The target is Ribonuclease VapC from Actinomycetes, and the binder is a 70-residue minibinder.

Target sequence: MCRRPAHRSRPGCPPGRIRGLLPATPRQRPHPRRRDRRGTRDPRSVVSLSVIDASVLTAFYAADDSRRDVVAARLTAGDALFAPAHVDAEVVSALRGMARRSPALHAVIPAALRHLADFPMRRMPLAPLLQRVWELQDNVTPYDAAYVALAERLDGPLITSDGKLAAASGARCSFEVIA
Starting binder sequence: GLTREEFYDAMEEFLLRMIEFYIYNDGSEENLARFIRMYRLFRRYRQTGDEDAFDEFLDDFFDFFRRRRR

Folding the sequences together gives this model.
Amino acid sequence: MCRRPAHRSRPGCPPGRIRGLLPATPRQRPHPRRRDRRGTRDPRSVVSLSVIDASVLTAFYAADDSRRDVVAARLTAGDALFAPAHVDAEVVSALRGMARRSPALHAVIPAALRHLADFPMRRMPLAPLLQRVWELQDNVTPYDAAYVALAERLDGPLITSDGKLAAASGARCSFEVIA
Amino acid sequence: GLTREEFYDAMEEFLLRMIEFYIYNDGSEENLARFIRMYRLFRRYRQTGDEDAFDEFLDDFFDFFRRRRR
Repeated sequence: MCRRPAHRSRPGCPPGRIRGLLPATPRQRPHPRRRDRRGTRDPRSVVSLSVIDASVLTAFYAADDSRRDVVAARLTAGDALFAPAHVDAEVVSALRGMARRSPALHAVIPAALRHLADFPMRRMPLAPLLQRVWELQDNVTPYDAAYVALAERLDGPLITSDGKLAAASGARCSFEVIA
Repeated sequence: GLTREEFYDAMEEFLLRMIEFYIYNDGSEENLARFIRMYRLFRRYRQTGDEDAFDEFLDDFFDFFRRRRR
């Protein structure tokens, strides 16, 4: 029933209209920029496509998480944020656990969930990632492997507060750990 | 027409939708990498005014769409 034929040679875009609509941009000499450092991304010179996981989102919504301010700054830095679609269920599960320990949170969780539903991240289906998820089976759970596989496809970092995930061997993405 | 900022917003959204398309629809890895590169070049130009990045973006953009026409 899925009807997405292979689109590699024809991306479904009307190319002629896009070319004809692009305005000319006046040139200016660029300001000096910091160069990339070898082996790490320089956040001051390139805005990235980044994958975030549930640990980062949970820390963002947790009122008493010591990492909340650092996470909030990172999530608003201007990156395009991606996650596998199951991230939402993982965040709900984490918030439920927190509310069991702190019943006062029951009152604020509905508002947090409305905010999560509108959170400006791109939620991606898992199907195109499954072969890579399987290849990672000896190193990470399938749930975690989906984040790794997506970050690898995007050639961007996986932003996480889970140090064990960031230490997993076999991943071919960079990690950005918020401890 | 569009303001400069509206054009920039529309271009970023287009590039991100093409990235999503090539992730989901089993598109060629070459095309996915191409749109990721175009997005990064366009963002670099928008953030810093790097006109060399904009020239590279335009070259990639028109090269891709020229090759798709018959």

Every structure and every verdict on binding below is calculated, not measured in a laboratory.

Problem: The first parent is the starting binder. A mutant carries A10→E + F14→Y + E20→A, all on the binder's helix 1. One mutation adds a negative charge, one adds a hydroxyl to an aromatic ring, and one trims a charged side chain to a methyl group. Does the trio help?

Solution: Predicted binding is weaker, so the parent stays as it was. In the parent, E20 lies against the target's R122 and M124 and forms a salt bridge with R122. A20 keeps only the M124 contact. Y14 gains the target's P15 and I18, where F14 had no steady contact, and the binder's F7 gains L21. E10, like A10, reaches nothing. The lost charge pairing probably outweighs the new contacts, though the three mutations were never separated.

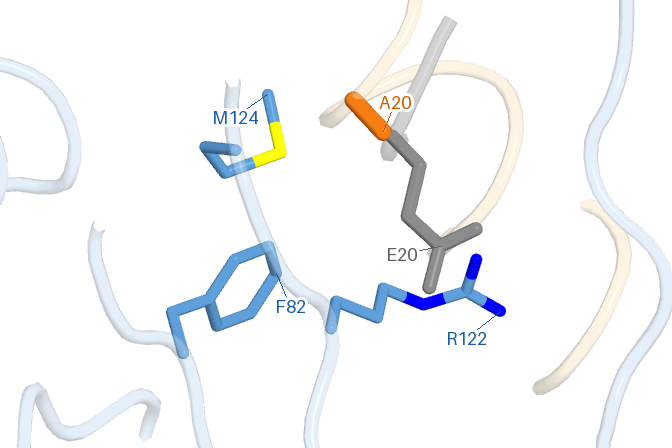
Close-up of E20→A, with the old side chain in gray, the new one in orange and the target's F82, R122 and M124 in blue. Here and below, any dashes link polar atoms that lie close in one sampled model; a bond that most other predictions lack is treated as absent in the text.

Problem: Next, the same parent receives D26→E + F61→W. Position 26 is in the loop after helix 1, and position 61 is on helix 3. The first mutation lengthens an acidic side chain; the second enlarges an aromatic one. What changes?

Solution: Essentially nothing: the mutant is about as likely to bind as the parent, by the model, and the parent is kept. D26 has no steady target contact, and E26 only grazes the target's P128 and R153. Position 61 is out of steady contact with either aromatic. Such faint contact probably adds little.

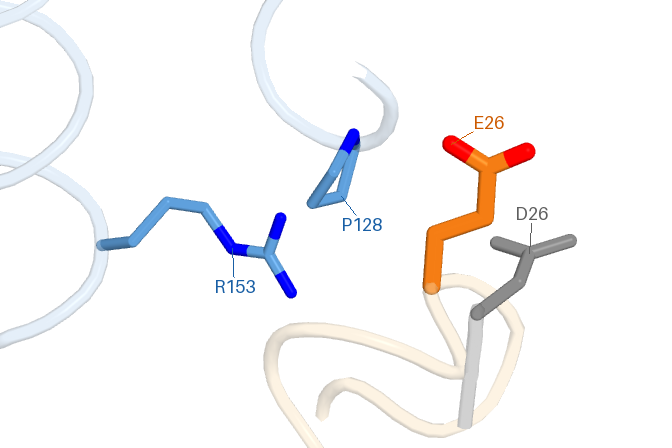
Close-up of D26→E, with the old binder laid onto the new pose and the target's P128 and R153 shown.

Problem: Now L16→Y on helix 1 joins Y39→F on helix 2. One mutation swaps a compact greasy side chain for a larger aromatic with a hydroxyl; the other removes a hydroxyl. Is this a better surface for the target?

Solution: The mutant is a far poorer predicted binder, and neither mutation is carried forward. In the parent, L16 rests on the target's A80, F82 and R122; Y16 loses A80. F39 keeps the L49 and A80 contacts that Y39 had. Elsewhere, the binder's I23 loses M124. The larger, more polar Y16 may fit this patch badly, but with both mutations made together, that is only an inference.

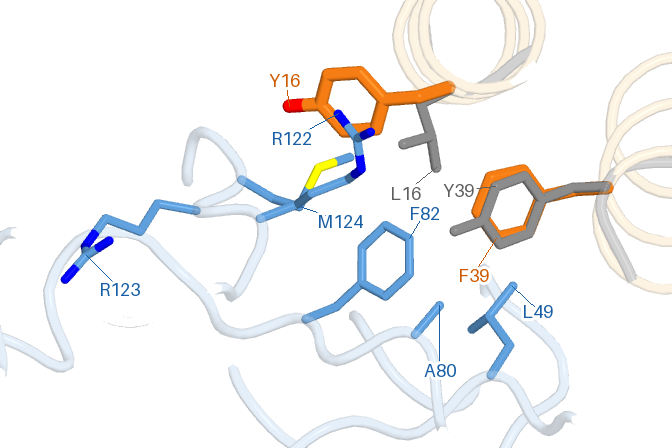
Close-up of L16→Y and Y39→F, with the old binder laid onto the new pose and target residues including L49, A80, F82 and R122 shown.

Problem: F14→L + F62→Q alters helix 1 and helix 3. An aromatic becomes aliphatic at one position, and an aromatic becomes polar at the other. How much do these two rings matter?

Solution: Very little, it seems. Predicted affinity is level with the parent's, and the parent stays. Neither F14 nor F62 touches the target steadily, and neither do L14 and Q62. With no contact to lose, little change is unsurprising.

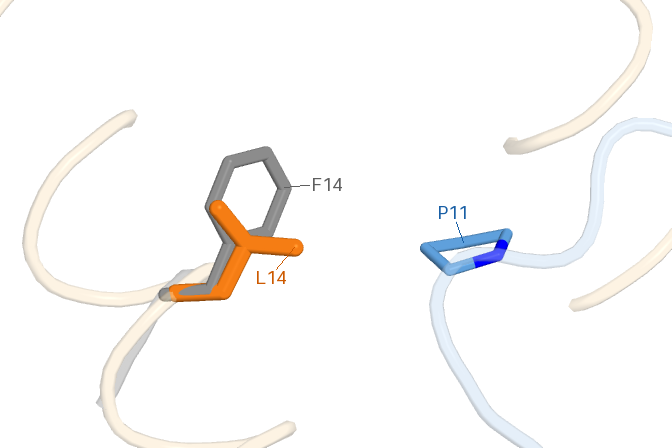
Close-up of F14→L, with the old binder laid onto the new pose and the target's P11 shown.

Problem: Consider Y45→H on helix 2 with F64→Y on helix 3. Both make the binder's side chains more polar while keeping a ring. Does the added polarity pay?

Solution: The model expects affinity to hold steady, neither enhanced nor reduced in any clear way, so the parent remains. Both positions lack steady target contact before and after. The likely reason is simply that these side chains sit away from the interface.

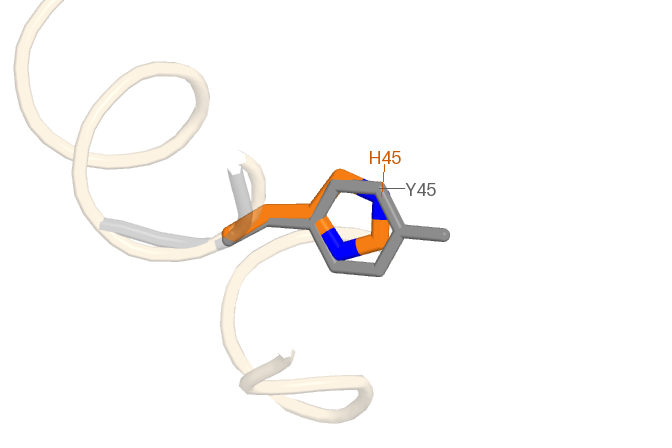
Close-up of Y45→H, with the old binder laid onto the new pose and no target residue close enough to be drawn.

Problem: F21→D + D26→S moves a negative charge, in effect, from the loop to the end part of helix 1, and removes a large aromatic ring. Is the mutant a better or poorer predicted binder?

Solution: Neither; it comes out roughly equal, and the parent is retained. F21 and D21 both lack steady contact, while S26 just brushes the target's P128. The binder's Y22 loses the hydrogen bond its backbone made to the target's R153. That loss comes without a clear penalty, and the contacts don't show what offsets it.

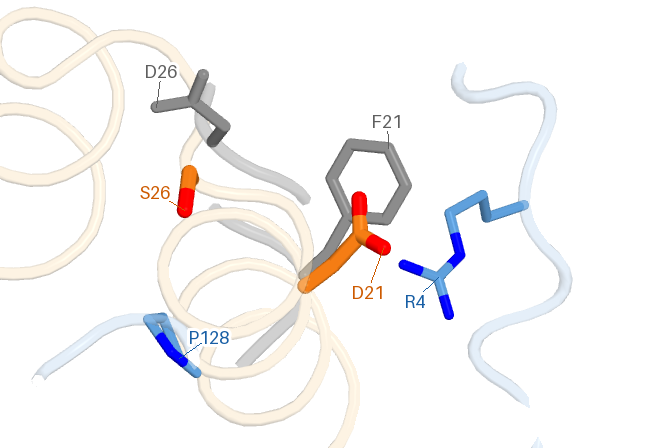
Close-up of F21→D and D26→S, with the old binder laid onto the new pose and the target's R4 and P128 shown.

Problem: On helix 2, R43→V replaces a long, positively charged side chain with a short greasy one. On helix 3, E51→Q removes a negative charge. Can the parent spare both charges?

Solution: It appears so: predicted binding is about as strong as before, and the parent is unchanged. R43 lies against the target's V47 and hydrogen-bonds to the backbone of G78. V43 gives up that bond and keeps only a slight brush with V47. Position 51 makes no steady contact either way. R43's contacts probably contribute little on balance.

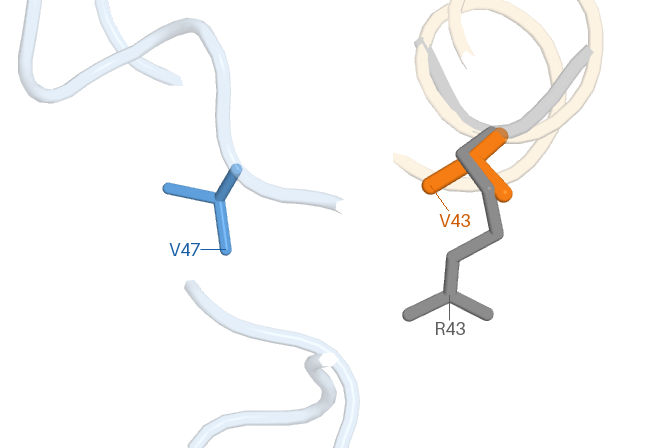
Close-up of R43→V, with the old binder laid onto the new pose and the target's V47 shown.

Problem: F21→W + E51→I + F54→Y puts a larger aromatic on helix 1, and a greasy residue and a hydroxyl-bearing ring on helix 3. Does the extra surface find the target?

Solution: Not in this pose. The mutant is no more and no less likely to bind, by the model, so the parent carries on. None of the three positions has steady target contact before or after. The binder's Y22 again loses its backbone hydrogen bond to R153, again without a clear change in outcome.

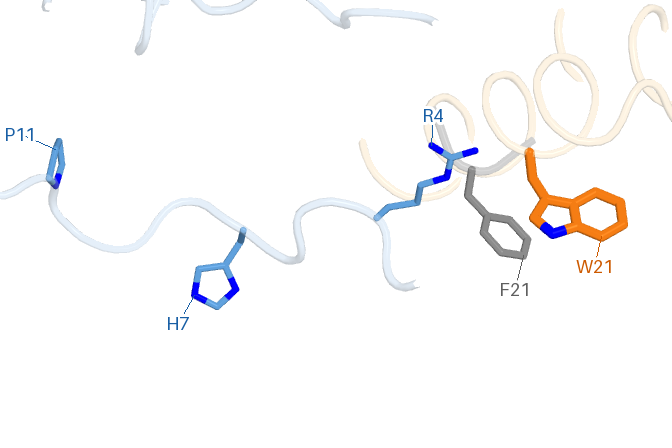
Close-up of F21→W, with the target's R4, H7 and P11 shown.

Problem: M11→F + I23→E are both on helix 1, while G49→L is in the loop before helix 3. The middle mutation turns a greasy side chain into a negatively charged one. Will the interface take it?

Solution: Predicted binding is much weaker, and the parent stands. In the parent, I23 sits against the target's M124 and L154, while M11 and G49 have no steady contact. For the mutant, the model settles on no trustworthy placement, so there are no new contacts to compare. A charge facing greasy M124 and L154 is a plausible cause, but the other two mutations may share the blame.

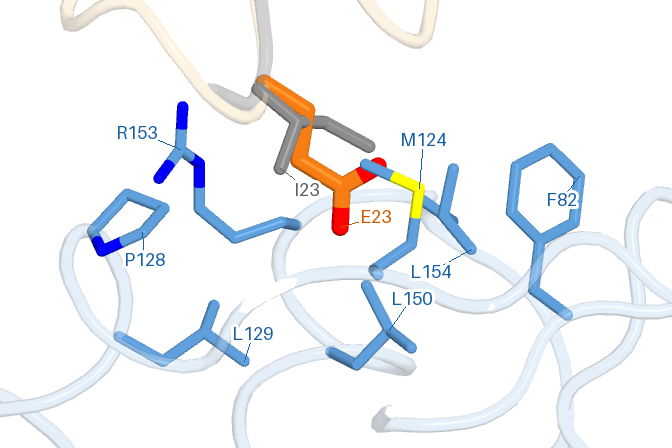
Close-up of I23→E, with the mutant laid onto the parent's pose and target residues including M124, R153 and L154 shown.

Problem: L16→E + I23→Q changes two greasy side chains on helix 1, one to a charged residue and one to a polar, uncharged residue. Does dropping the charge at position 23 make a difference?

Solution: The mutant is again far less likely to bind, by the model, and the parent is kept. L16 had covered the target's A80, F82 and R122, and I23 had covered M124 and L154. Once more no reliable placement emerges. Polar groups probably suit these greasy surroundings poorly, although the pair cannot be split into separate effects.

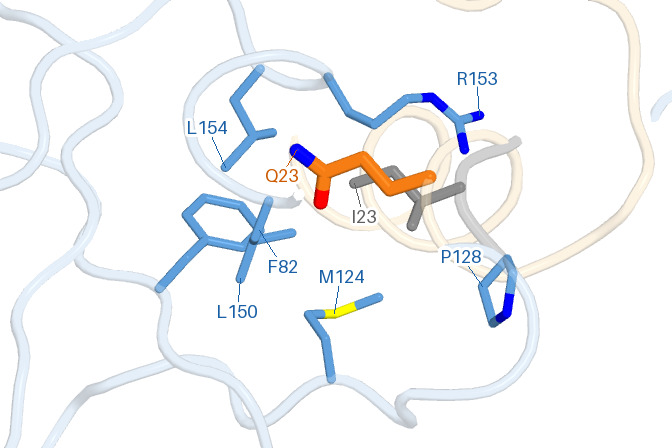
Close-up of I23→Q, with the mutant laid onto the parent's pose and target residues including M124, R153 and L154 shown.

Problem: Two more helix 1 mutations are F7→Y, which adds a hydroxyl, and Y24→E, which trades an aromatic ring for a negative charge. What does the model make of them?

Solution: This mutant is a better predicted binder, and both mutations carry forward into a new parent. Y7 meets the target's P23, where F7 had no steady contact. E24 keeps Y24's contact with P125 and adds M124. The added contacts may explain the gain, but the credit belongs to the pair.

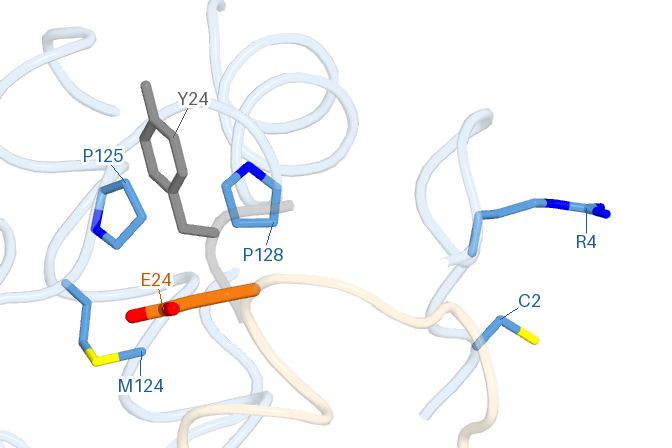
Close-up of Y24→E, with target residues including M124, P125 and P128 shown.

Problem: On the new parent, N25→E adds a negative charge to helix 1, and R40→K on helix 2 exchanges one positive side chain for another. Is a lysine as good as an arginine here?

Solution: Predicted binding is about equal, so the parent keeps N25 and R40. R40 hydrogen-bonds to the target's S48 and to the backbone of L154 and D155, and forms a salt bridge with D155. K40 retains the salt bridge and the D155 backbone bond. Position 25 stays out of contact. I23's backbone gains a hydrogen bond to R153, while E24 loses M124 and I36 loses L49. The preserved positive charge may explain the tolerance.

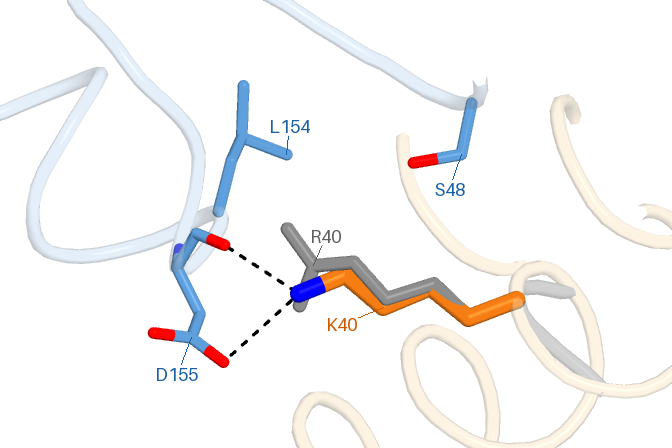
Close-up of R40→K, with the old binder laid onto the new pose and the target's S48, L154 and D155 shown.

Problem: F21→W returns, now on the new parent and beside D55→R, which reverses a charge on helix 3. Does the changed background matter?

Solution: Not noticeably. The mutant is expected neither to enhance nor to reduce affinity, and the parent remains. W21 comes only into glancing contact with the target's H7, and position 55 has no steady contact with either charge. So slight a touch probably offers little.

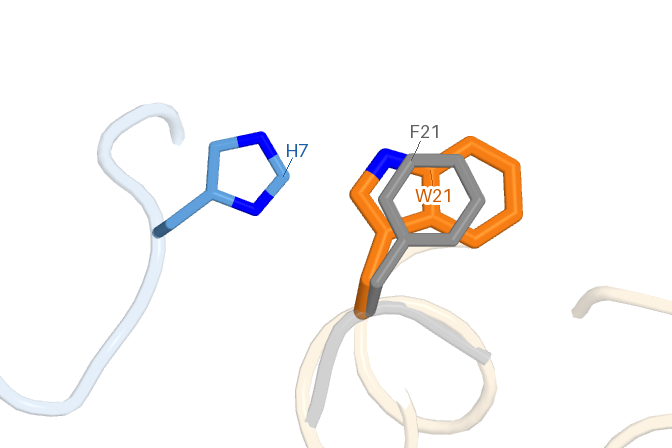
Close-up of F21→W, with the old binder laid onto the new pose and the target's H7 shown.

Problem: D26→N + E29→Q + E51→L removes three negative charges, from the loop, helix 2 and helix 3. Does a less acidic binder do better?

Solution: The model sees no real difference, and the parent is unchanged. N26 sits against the target's P128, where D26 only grazed R153. Q29 gains hydrogen bonds to R153's side chain and backbone; E29 had no steady contact. Position 51 remains out of contact. I19 gains F82, but R44 loses V46. New contacts, even hydrogen bonds, do not guarantee stronger predicted binding.

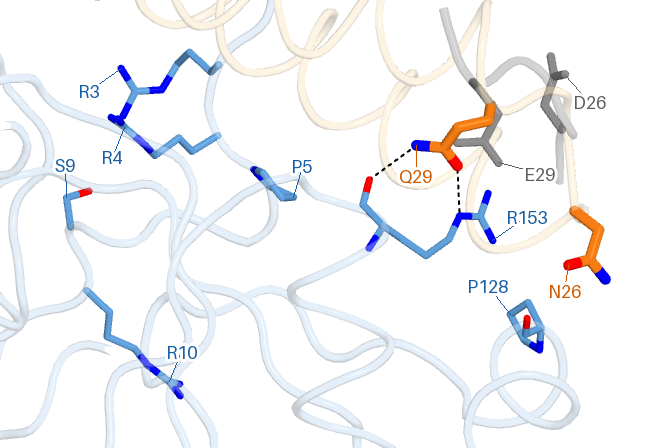
Close-up of D26→N and E29→Q, with target residues including P128 and R153 shown.

Problem: F21→W appears once more, with F54→Y + F62→K on helix 3. The set enlarges one ring, adds a hydroxyl to another and replaces a third with a positive charge. What happens now?

Solution: Predicted binding is stronger, and all three mutations are carried forward. W21 now lies against the target's P11, G12, C13 and P15, and its side chain hydrogen-bonds to the backbone of C13. Y54 lightly meets T25 and R27, and K62 lightly meets P23. Elsewhere, L58 gains P23 and F65 gains I18. W21's broad aromatic surface probably suits this proline-rich loop, but the same mutation brought no gain in two other mutants, so the whole set shares the credit.

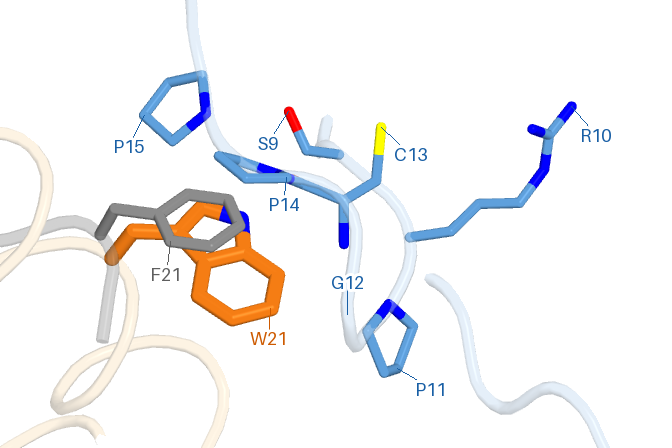
Close-up of F21→W, with target residues including P11, G12, C13 and P15 shown.

The last mutant is the best design overall, and a better predicted binder than the starting one. It carries F7→Y, Y24→E, F21→W, F54→Y and F62→K.

Final binder sequence: GLTREEYYDAMEEFLLRMIEWYIENDGSEENLARFIRMYRLFRRYRQTGDEDAYDEFLDDFKDFFRRRRR

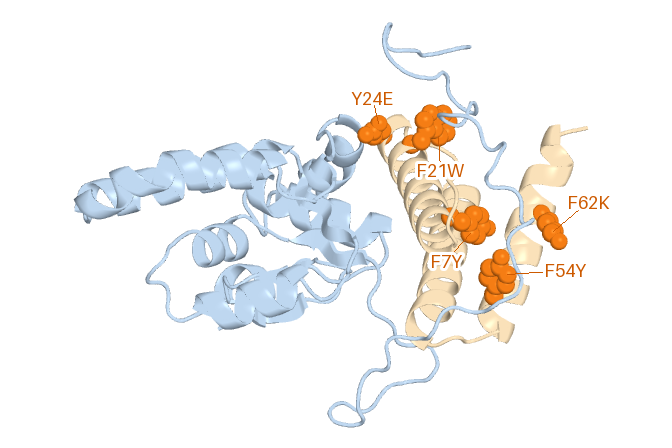
The whole final complex, with the target in pale blue, the binder in pale orange and the side chains that differ from the start as orange spheres.

What does this target want from a binder? The predictions favor a greasy core on helix 1: L16 against A80, F82 and R122, and I23 against M124 and L154. Avoid charged or polar side chains there. Both mutants that altered I23 fared far worse, as did both that altered L16, although each carried other mutations. Tyrosine at 16 is also suspect.

Around that core, charge should match charge. E20 pairs with R122, and losing it accompanied weaker predicted binding. At position 40, a positive side chain facing D155 is favored; lysine served about as well as arginine. E24 suits the edge near M124 and P125, though its gain came together with Y7.

Against the target's proline-rich loops, aromatics at 7 and 21 look useful, but W21 helped only in one combination. Positions 45, 51, 55, 61 and 64 tolerated the mutations tried, so they are poor places to expect large gains. Even R43, which does touch the target, could be replaced without a clear loss. The predictions favor protecting the greasy core and its charge pairs first, then extending contact toward the loops.